Engineer: The target is a MafI family immunity protein from Nocardioides sp.: MNAYLLECVGFFEEVRGMVPAIDLADARSLLDHGEPAEGVSILAWVLAEQGITITNEMAAKVRRLTAELIDPQDLPAQFRV

The starting antibody Fv, numbered sequentially along each chain, is: VH: EVQLVQSGAEVKKPGESLNISCKASGYTFTDDLIAWVRQLPGKGLEWMGIIDPEYSETRYSPSFQGQVTISADKSISTAYLQWRSLKASDSAVYYCARRGSIYGSFDLWGRGTLVTVSS VL: QSVLTQPPSVSGAPGQRVTISCAGSSSNIGAGFSVYWYQQLPGTAPKLLIYGNNKRPSGVPDRFSGSKSGTSASLAITGLQAEDEADYYCQSLDKSRPRSSVFGTGTKVTVL

Folding the sequences together gives this model.
């Protein structure tokens, strides 16, 4: 498992305890099937929808992990600069 | 032999209740989500909602929130779609579909349940 | 609720190429979400045709191919055959609340 994928999975595990399992299913499937950036983007939207307080560190991590595939304007406002 | 088997066609009158079923076999029912999809006569597919059978957690499309109830009984590997009071506009084919095993795709579909609501 | 827009119909002669567009928005395809395609033969349930934008499940011929660019996706059918006459739907995840799937409006493919 490459370092990038390990980091995306690590972020998934950070989120796992914060929201109901049904809201994580798509992100899990995407991480398991080679689409980690899409998976992380879904987690960001789940956190925003659930009203979870987003730290600056978490926002920066999400922006970095999704940068190659996701325009920052497609992230929730809490994760943008 | 992996399949979703749906209950048979229904002919109902407006105001009646209805509960249609979707029984899974050939895979572990609680491993994947079950969605319900409506197809009005001559129209396209509409996502209605989805259930996690392990925890009985549901999410609904805004168009269907409050209009139907999705539930599951994991002891018999069955999901349900239920109306309290049918309308003529509910006449459609209703599909159940498994979601989650390939990229969150709908990779397994029931054959559909035709519901006809007429006065 | 968001919808993915497809042409109502396309047609082609046997052996020809047809394409089906799927126009999304910034809330679905444009948010970086994968596109899926389903084939629905007359009188039958939908069947998964394409997943992950361009991947085929086992048993789907390689004359079916998918692509995604920007807020839109496309399904191509080459070497069109009579058996391809069906309705085709694109589908994507959507960031709308609650998190829901969005189906395309559907395209009927007619083989001339």
């Amino acid at each position: 498992m490459n370092a990038y994928l390990l980091e995306c999975v690590g972020f998934f595990e950070e989120v796992r305890g914060m929201v109901p399992a049904i809201d994580l299913a798509d992100a899990r499937s995407l991480l398991d099937h080679g689409e980690p950036a899409e998976g992380v983007s879904i987690l960001a939207w789940v956190l925003a929808e659930q009203g979870i307080t987003i730290t600056n560190e978490m926002a920066a991590k999400v922006r970095r992990l999704t940068a190659e595939l996701i325009d920052p304007q497609d992230l929730p406002a809490q994760f943008r600069v | 032999e992996v399949q979703l088997v749906q209950s048979g066609a229904e002919v109902k009158k407006p105001g009646e209740s209805l509960n249609i079923s979707c029984k899974a076999s050939g895979y572990t029912f609680t491993d994947d989500l079950i969605a319900w999809v409506r197809q009005l006569p001559g129209k396209g597919l509409e996502w209605m909602g989805i259930i996690d059978p392990e925890y009985s957690e549901t999410r609904y499309s805004p168009s269907f929130q409050g209009q139907v109830t999705i539930s599951a009984d994991k002891s018999i590997s069955t999901a349900y779609l239920q109306w309290r009071s049918l309308k003529a506009s509910d006449s459609a084919v209703y599909y159940c579909a498994r979601r989650g095993s390939i990229y969150g795709s709908f990779d397994l579909w029931g054959r559909g349940t035709l519901v006809t609501v007429s006065s | 609720q968001s919808v993915l827009t497809q042409p109502p119909s396309v047609s082609g002669a046997p052996g020809q190429r047809v394409t089906i567009s799927c126009a999304g928005s910034s809330s679905n395809i444009g948010a970086g979400f994968s596109v899926y395609w389903y084939q629905q033969l007359p009188g039958t349930a939908p069947k998964l045709l394409i997943y992950g934008n361009n991947k085929r499940p086992s048993g789907v011929p390689d004359r079916f191919s998918g692509s995604k660019s920007g807020t839109s996706a496309s399904l191509a059918i080459t070497g069109l055959q009579a058996e391809d006459e069906a309705d085709y739907y694109c589908q994507s995840l959507d960031k709308s609340r609650p998190r829901s799937s969005v189906f395309g409006t559907g395209t009927k493919v007619t083989v001339l």

Analyst: Every structure and effect on binding here is computed rather than measured.

Engineer: Does heavy R59F, in CDR-H2, disrupt association with the target?

Analyst: Yes, association is predicted to be severely disrupted. Heavy Arg59 lies against target Ile22 and forms a salt bridge with target Asp23, whereas the variant has no reliable pose. Phenylalanine cannot pair with a carboxylate, which may explain the loss. The starting design remains the reference.

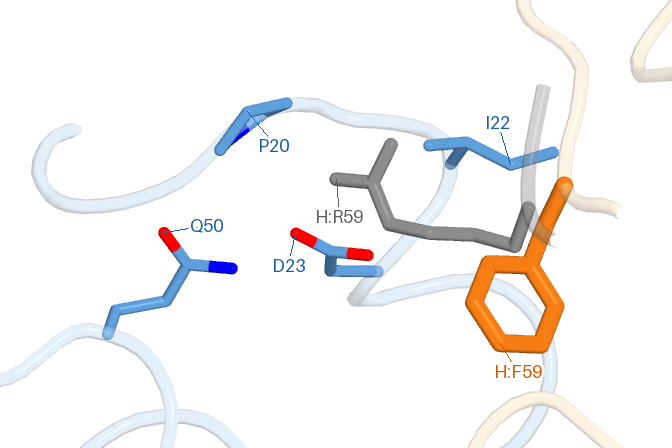
Heavy R59F near target Ile22 and Asp23, with the old side chain gray, the new one orange and target residues blue. In every panel, a dashed line is a polar contact in that particular model; only those that persist from model to model count as bonds in the text.

Engineer: Does the antibody bind better with heavy G104D, in CDR-H3?

Analyst: No, far worse in the prediction. The backbone of heavy Gly104 hydrogen-bonds to target Ser29, but with aspartate the complex cannot be placed with confidence. A negative charge near target Asp26 is a plausible cause.

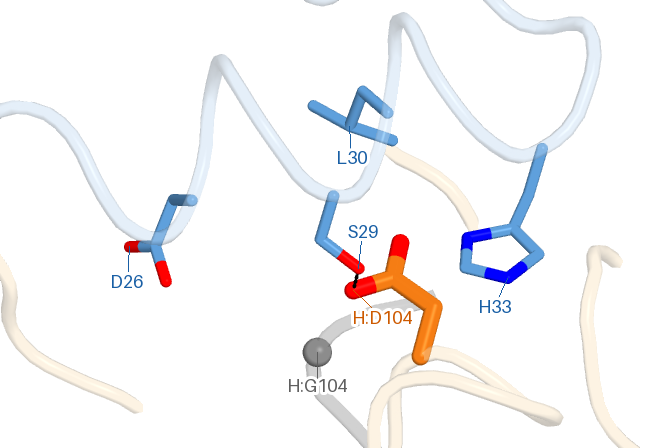
Heavy G104D with target Asp26, Ser29, Leu30 and His33.

Engineer: Is the interaction likely to be reinforced by heavy G104A?

Analyst: Yes, likely reinforced, and greatly. Alanine gives up the bond to target Ser29 but rests against target Asp26, while heavy Leu33 gains contact with target Ile22. The position apparently has room for a small, neutral group. This variant becomes the reference.

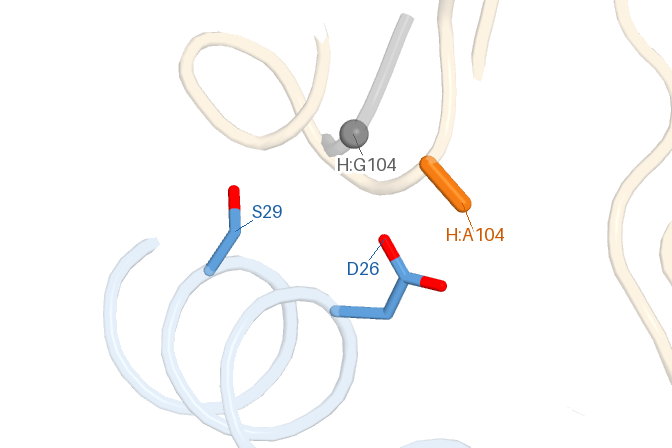
Heavy G104A with target Asp26 and Ser29.

Engineer: Would heavy Y103D, next door, be a step backward?

Analyst: Yes, predicted binding worsens sharply. Heavy Tyr103 covers target Leu30, His33 and Glu35, and hydrogen-bonds to target Ser29 and the His33 backbone. Aspartate leaves no dependable pose, perhaps because it brings a carboxylate near that leucine and glutamate.

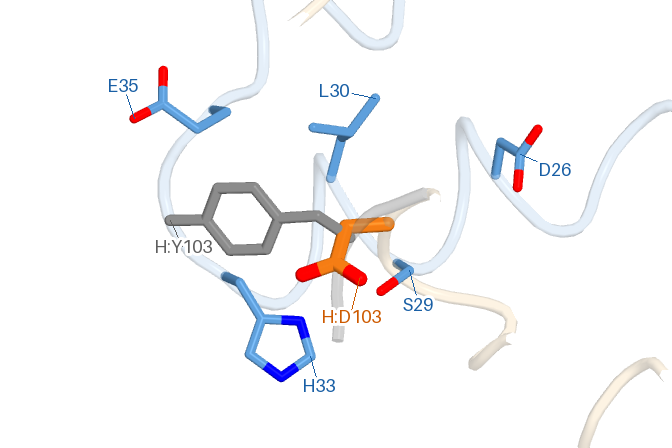
Heavy Y103D, laid onto the reference pose, with target Leu30, His33 and Glu35.

Engineer: Does heavy Y103G disrupt association?

Analyst: No, association is predicted to be promoted. Glycine sheds the ring's contacts but keeps the backbone bond to target Ser29. The heavy Ser101 backbone now bonds to target Ser29 and His33, and heavy Ile50 reaches target Ile22. Removing the ring may let the loop settle against the helix, so aspartate's problem was probably what it added. This is the new reference.

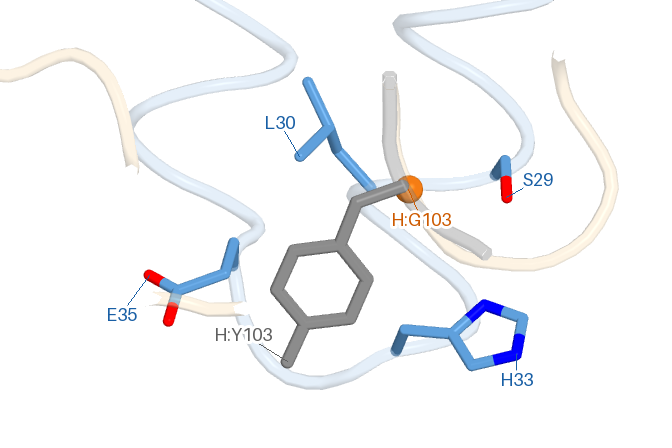
Heavy Y103G with target Ser29, Leu30, His33 and Glu35.

Engineer: Does it bind better with heavy D32G in CDR-H1 and heavy S101T in CDR-H3?

Analyst: No, predicted binding is about the same. Heavy position 32 has no persistent target contact either way. Threonine keeps serine's bonds to target Ser29 and His33, which come from the backbone. Neither substitution is kept.

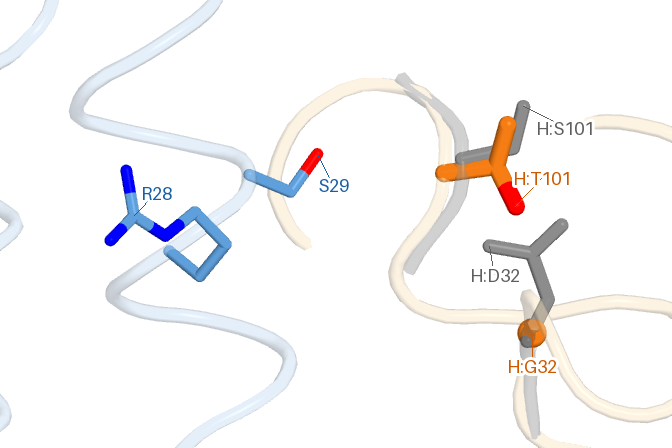
Heavy S101T and D32G with target Arg28 and Ser29.

Engineer: Is the interaction likely to be reinforced by heavy D52Y in CDR-H2 with light R99Y in CDR-L3?

Analyst: No, likely left as is. Heavy Tyr52 adds target Ala21 to aspartate's contact with Ile22, and heavy Glu57 gains contacts with target Pro20 and Ala21. Light Arg99 has salt bridges to target Asp23 and Glu49, which tyrosine only grazes. Gains and losses may cancel, or neither may matter much. The reference stays.

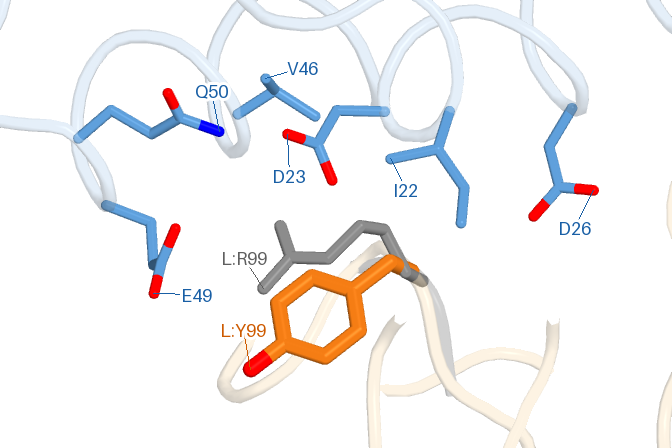
Light R99Y with target Asp23, Asp26 and Glu49.

Engineer: Would heavy G100A, in CDR-H3, with light R99T be a step backward?

Analyst: No, a predicted step forward. Heavy Ala100 keeps glycine's backbone bond to target Ser29 and adds nonpolar contact with target Ala25. Light Thr99 still touches target Asp23 but lacks arginine's salt bridges, so those appear dispensable. Neither substitution can be credited alone, and both enter the reference.

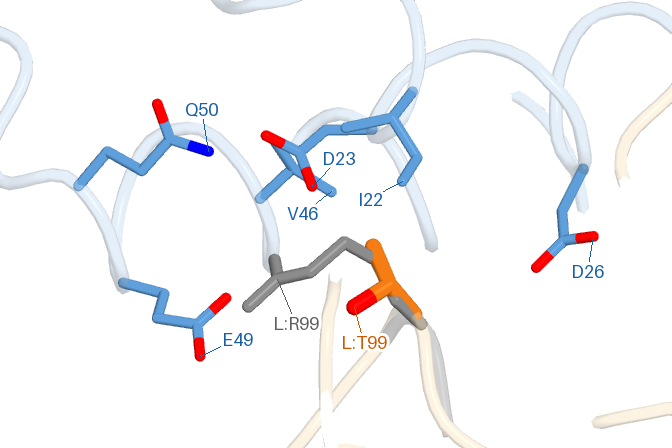
Light R99T with target Asp23, Asp26 and Glu49.

Engineer: Do heavy S101L and I102R, both in CDR-H3, disrupt association?

Analyst: Yes, modelled association is badly disrupted. Leucine preserves the backbone bonds to target Ser29 and His33, while arginine trades isoleucine's packing on His33 for a backbone bond to Ser29. Heavy Ile50 loses target Ile22, light Phe33 gains target Trp45, and light Thr99 switches from packing to hydrogen bonding with target Asp23. These shifts do not clearly explain so large a drop.

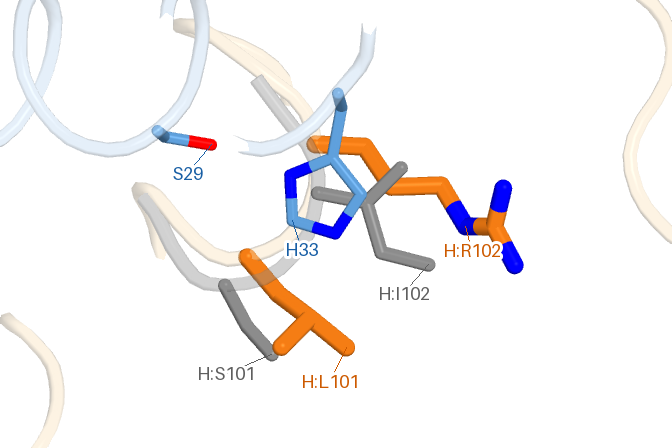
Heavy S101L and I102R with target Ser29 and His33.

Engineer: Does it bind better with heavy I102V?

Analyst: No, about the same by prediction. The shorter valine only brushes target Ser29 and His33, suggesting that isoleucine's packing on His33 contributes little. The reference keeps isoleucine.

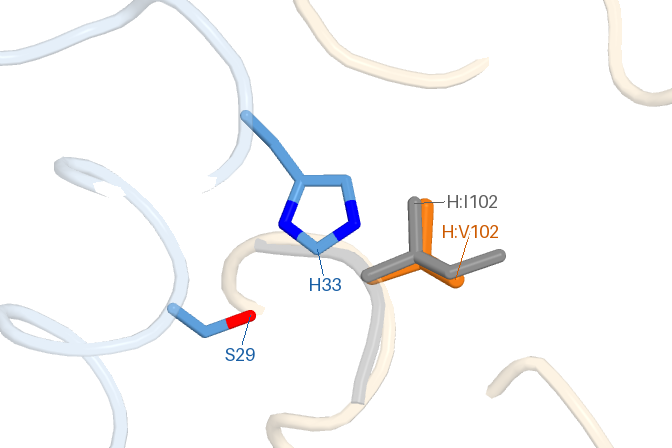
Heavy I102V with target Ser29 and His33.

Engineer: Is the interaction likely to be reinforced by light G52S, in CDR-L2?

Analyst: No, likely unchanged. Serine sits against target Glu35, which glycine hardly reaches, but light Lys55 loses its hydrogen bond to the target His33 backbone. The exchange looks even, and glycine stays.

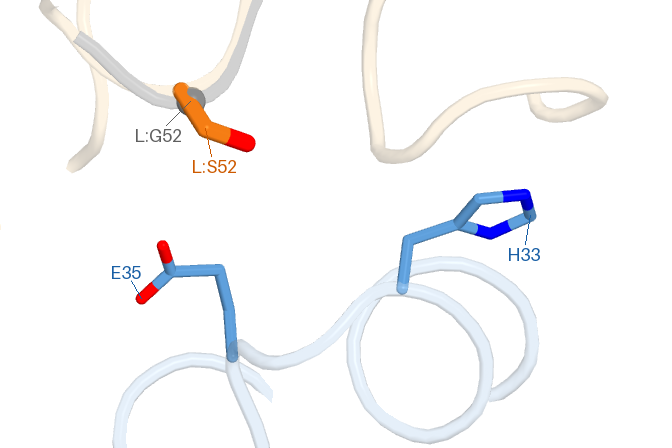
Light G52S with target His33 and Glu35.

Engineer: Would heavy R59N with heavy I102S be a step backward?

Analyst: Yes, predicted binding worsens greatly, and no trustworthy pose emerges. Asparagine lacks the charge that pairs with target Asp23, and serine lacks the hydrophobic bulk that meets target His33. The result echoes heavy R59F, though either substitution could be responsible here.

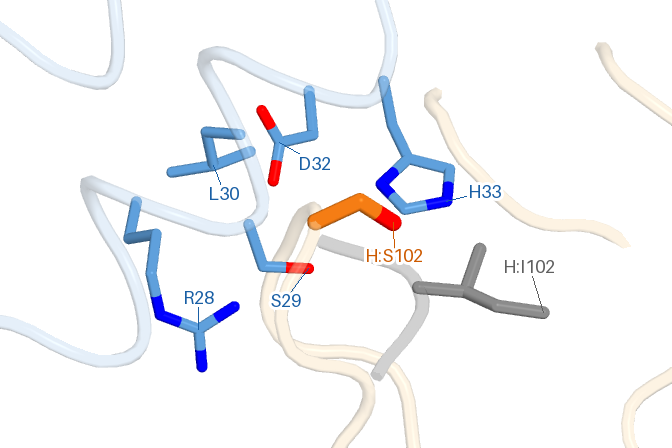
Heavy I102S, laid onto the reference pose, with target Ser29 and His33.

Engineer: Does heavy S101H disrupt association?

Analyst: No, association is predicted to be unaffected. Histidine makes the same backbone bonds to target Ser29 and His33 as serine, so the main chain seems to do the work here. Serine stays.

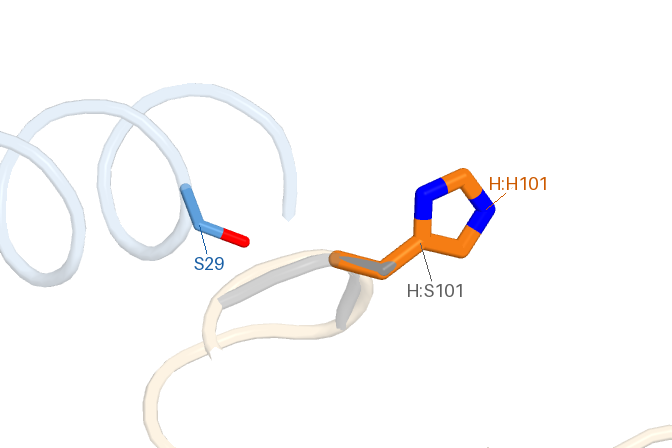
Heavy S101H with target Ser29.

Engineer: Does it bind better with heavy L33F, in CDR-H1, and heavy G103P?

Analyst: No, the prediction is much worse, with no convincing pose. Heavy Leu33 fits against target Ile22 and Ala25, where a ring might crowd. Proline restricts the loop and has no amide hydrogen, which could upset glycine's backbone bond to target Ser29. The two effects cannot be separated.

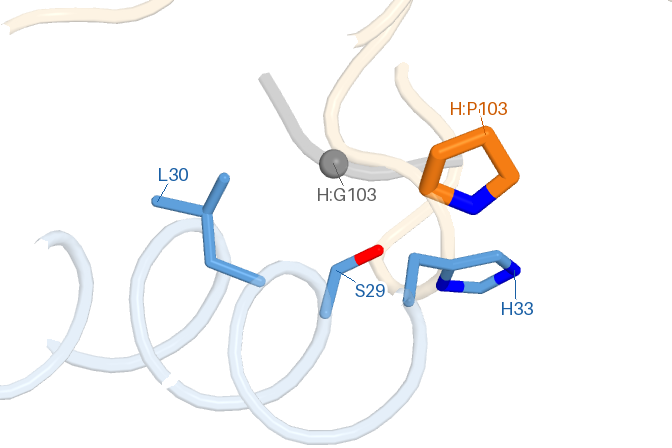
Heavy G103P, laid onto the reference pose, with target Ser29, Leu30 and His33.

Engineer: Is the interaction likely to be reinforced by heavy D52R?

Analyst: No, likely much as before. Arginine touches target Ala21 as well as Ile22, but heavy Leu33 loses Ile22 and heavy Tyr55 loses Ala21. Packing seems merely redistributed, with charge mattering little. The reference keeps aspartate.

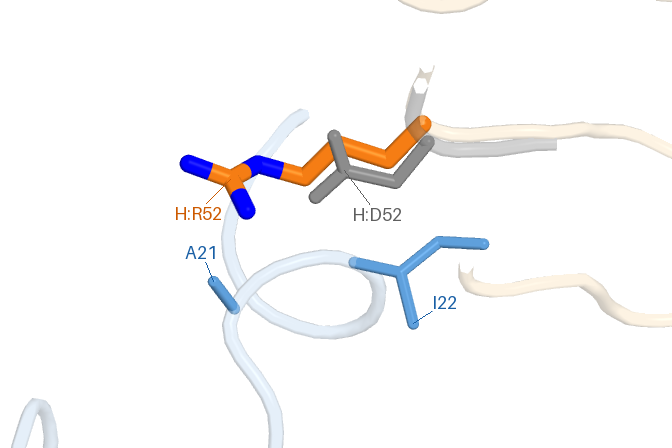
Heavy D52R with target Ala21 and Ile22.

Engineer: Would light G52R be a step backward?

Analyst: Yes, computed binding worsens. Unlike glycine, arginine packs against target His33 and Glu35, bonding to the former's backbone and forming a salt bridge with the latter. However, light Lys55 loses those same polar interactions, and heavy Ile50 loses target Ile22. Arginine seems to displace a neighbour that already does the job.

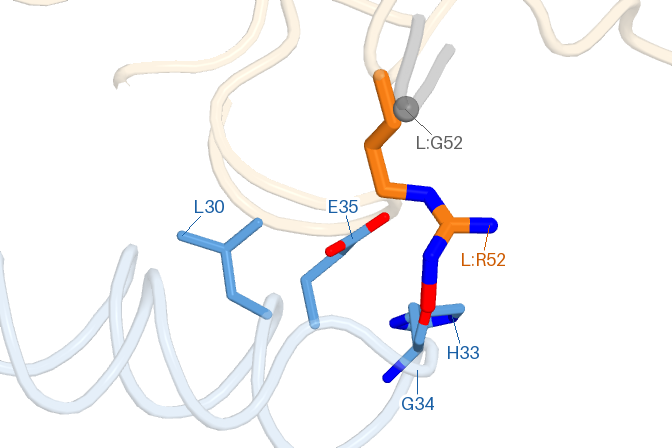
Light G52R with target His33 and Glu35.

Engineer: Do heavy E57R in CDR-H2 and light L93F in CDR-L3 disrupt association?

Analyst: Yes, predicted association is severely disrupted, leaving the pose uncertain. Heavy Glu57 lies against target Ile22 and accepts a hydrogen bond from its backbone, a role arginine's side chain suits poorly. Light Leu93 meets target Ile42, where phenylalanine may be too bulky. Either or both could account for the loss.

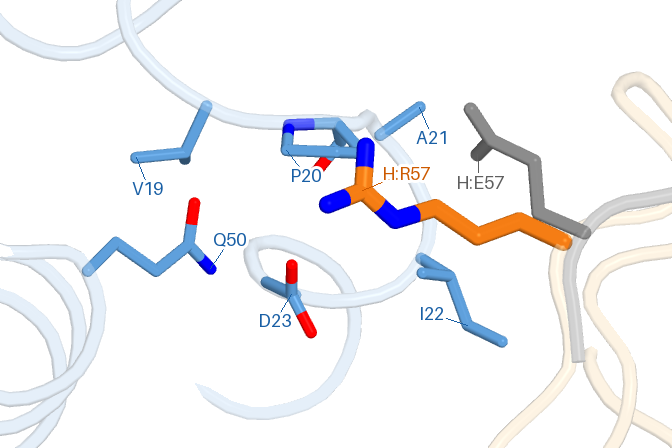
Heavy E57R, laid onto the reference pose, with target Ala21, Ile22 and Asp23.

Engineer: Which design is best overall?

Analyst: The one with heavy G100A, Y103G and G104A plus light R99T. It has a confidently modelled interface and is predicted to bind far better than the start: VH: EVQLVQSGAEVKKPGESLNISCKASGYTFTDDLIAWVRQLPGKGLEWMGIIDPEYSETRYSPSFQGQVTISADKSISTAYLQWRSLKASDSAVYYCARRASIGASFDLWGRGTLVTVSS VL: QSVLTQPPSVSGAPGQRVTISCAGSSSNIGAGFSVYWYQQLPGTAPKLLIYGNNKRPSGVPDRFSGSKSGTSASLAITGLQAEDEADYYCQSLDKSRPTSSVFGTGTKVTVL

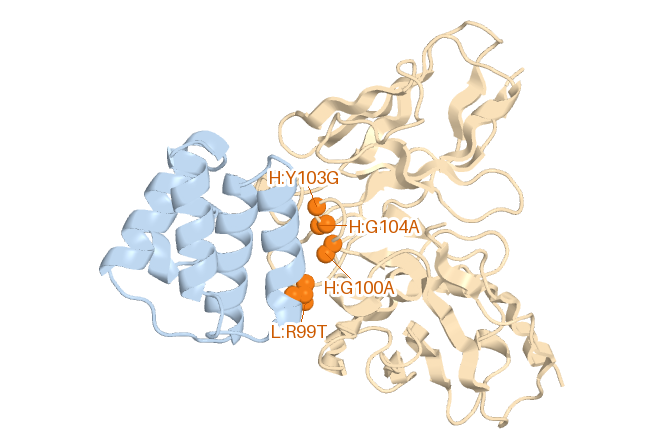
The final complex, with the target pale blue, the binder pale orange and side chains that differ from the start as orange spheres.

Engineer: What does this target want from a binder?

Analyst: The predictions favor a compact CDR-H3 against the helix carrying target Ala25, Asp26, Ser29 and His33: alanine at heavy 104, glycine at 103 and possibly alanine at 100, with backbone bonds to Ser29. They also favor heavy Arg59 opposite target Asp23. Heavy 52 and 101 accept varied side chains, and 102 accepts isoleucine or valine.

The modelled interface also has heavy Leu33, Ile50 and Glu57 around target Ile22, and heavy Arg99 paired with target Asp26. On the light chain, Ser34 bonds to target Glu38, Lys55 pairs with target Glu35, and Phe33, Leu93, Lys95 and Pro98 cover the target's hydrophobic Ile42, Trp45 and Val46. None of these positions is tested singly.

The predictions argue against aspartate at heavy 103 or 104, removing heavy Arg59, and arginine at light 52, where a new salt bridge comes at the cost of an existing one.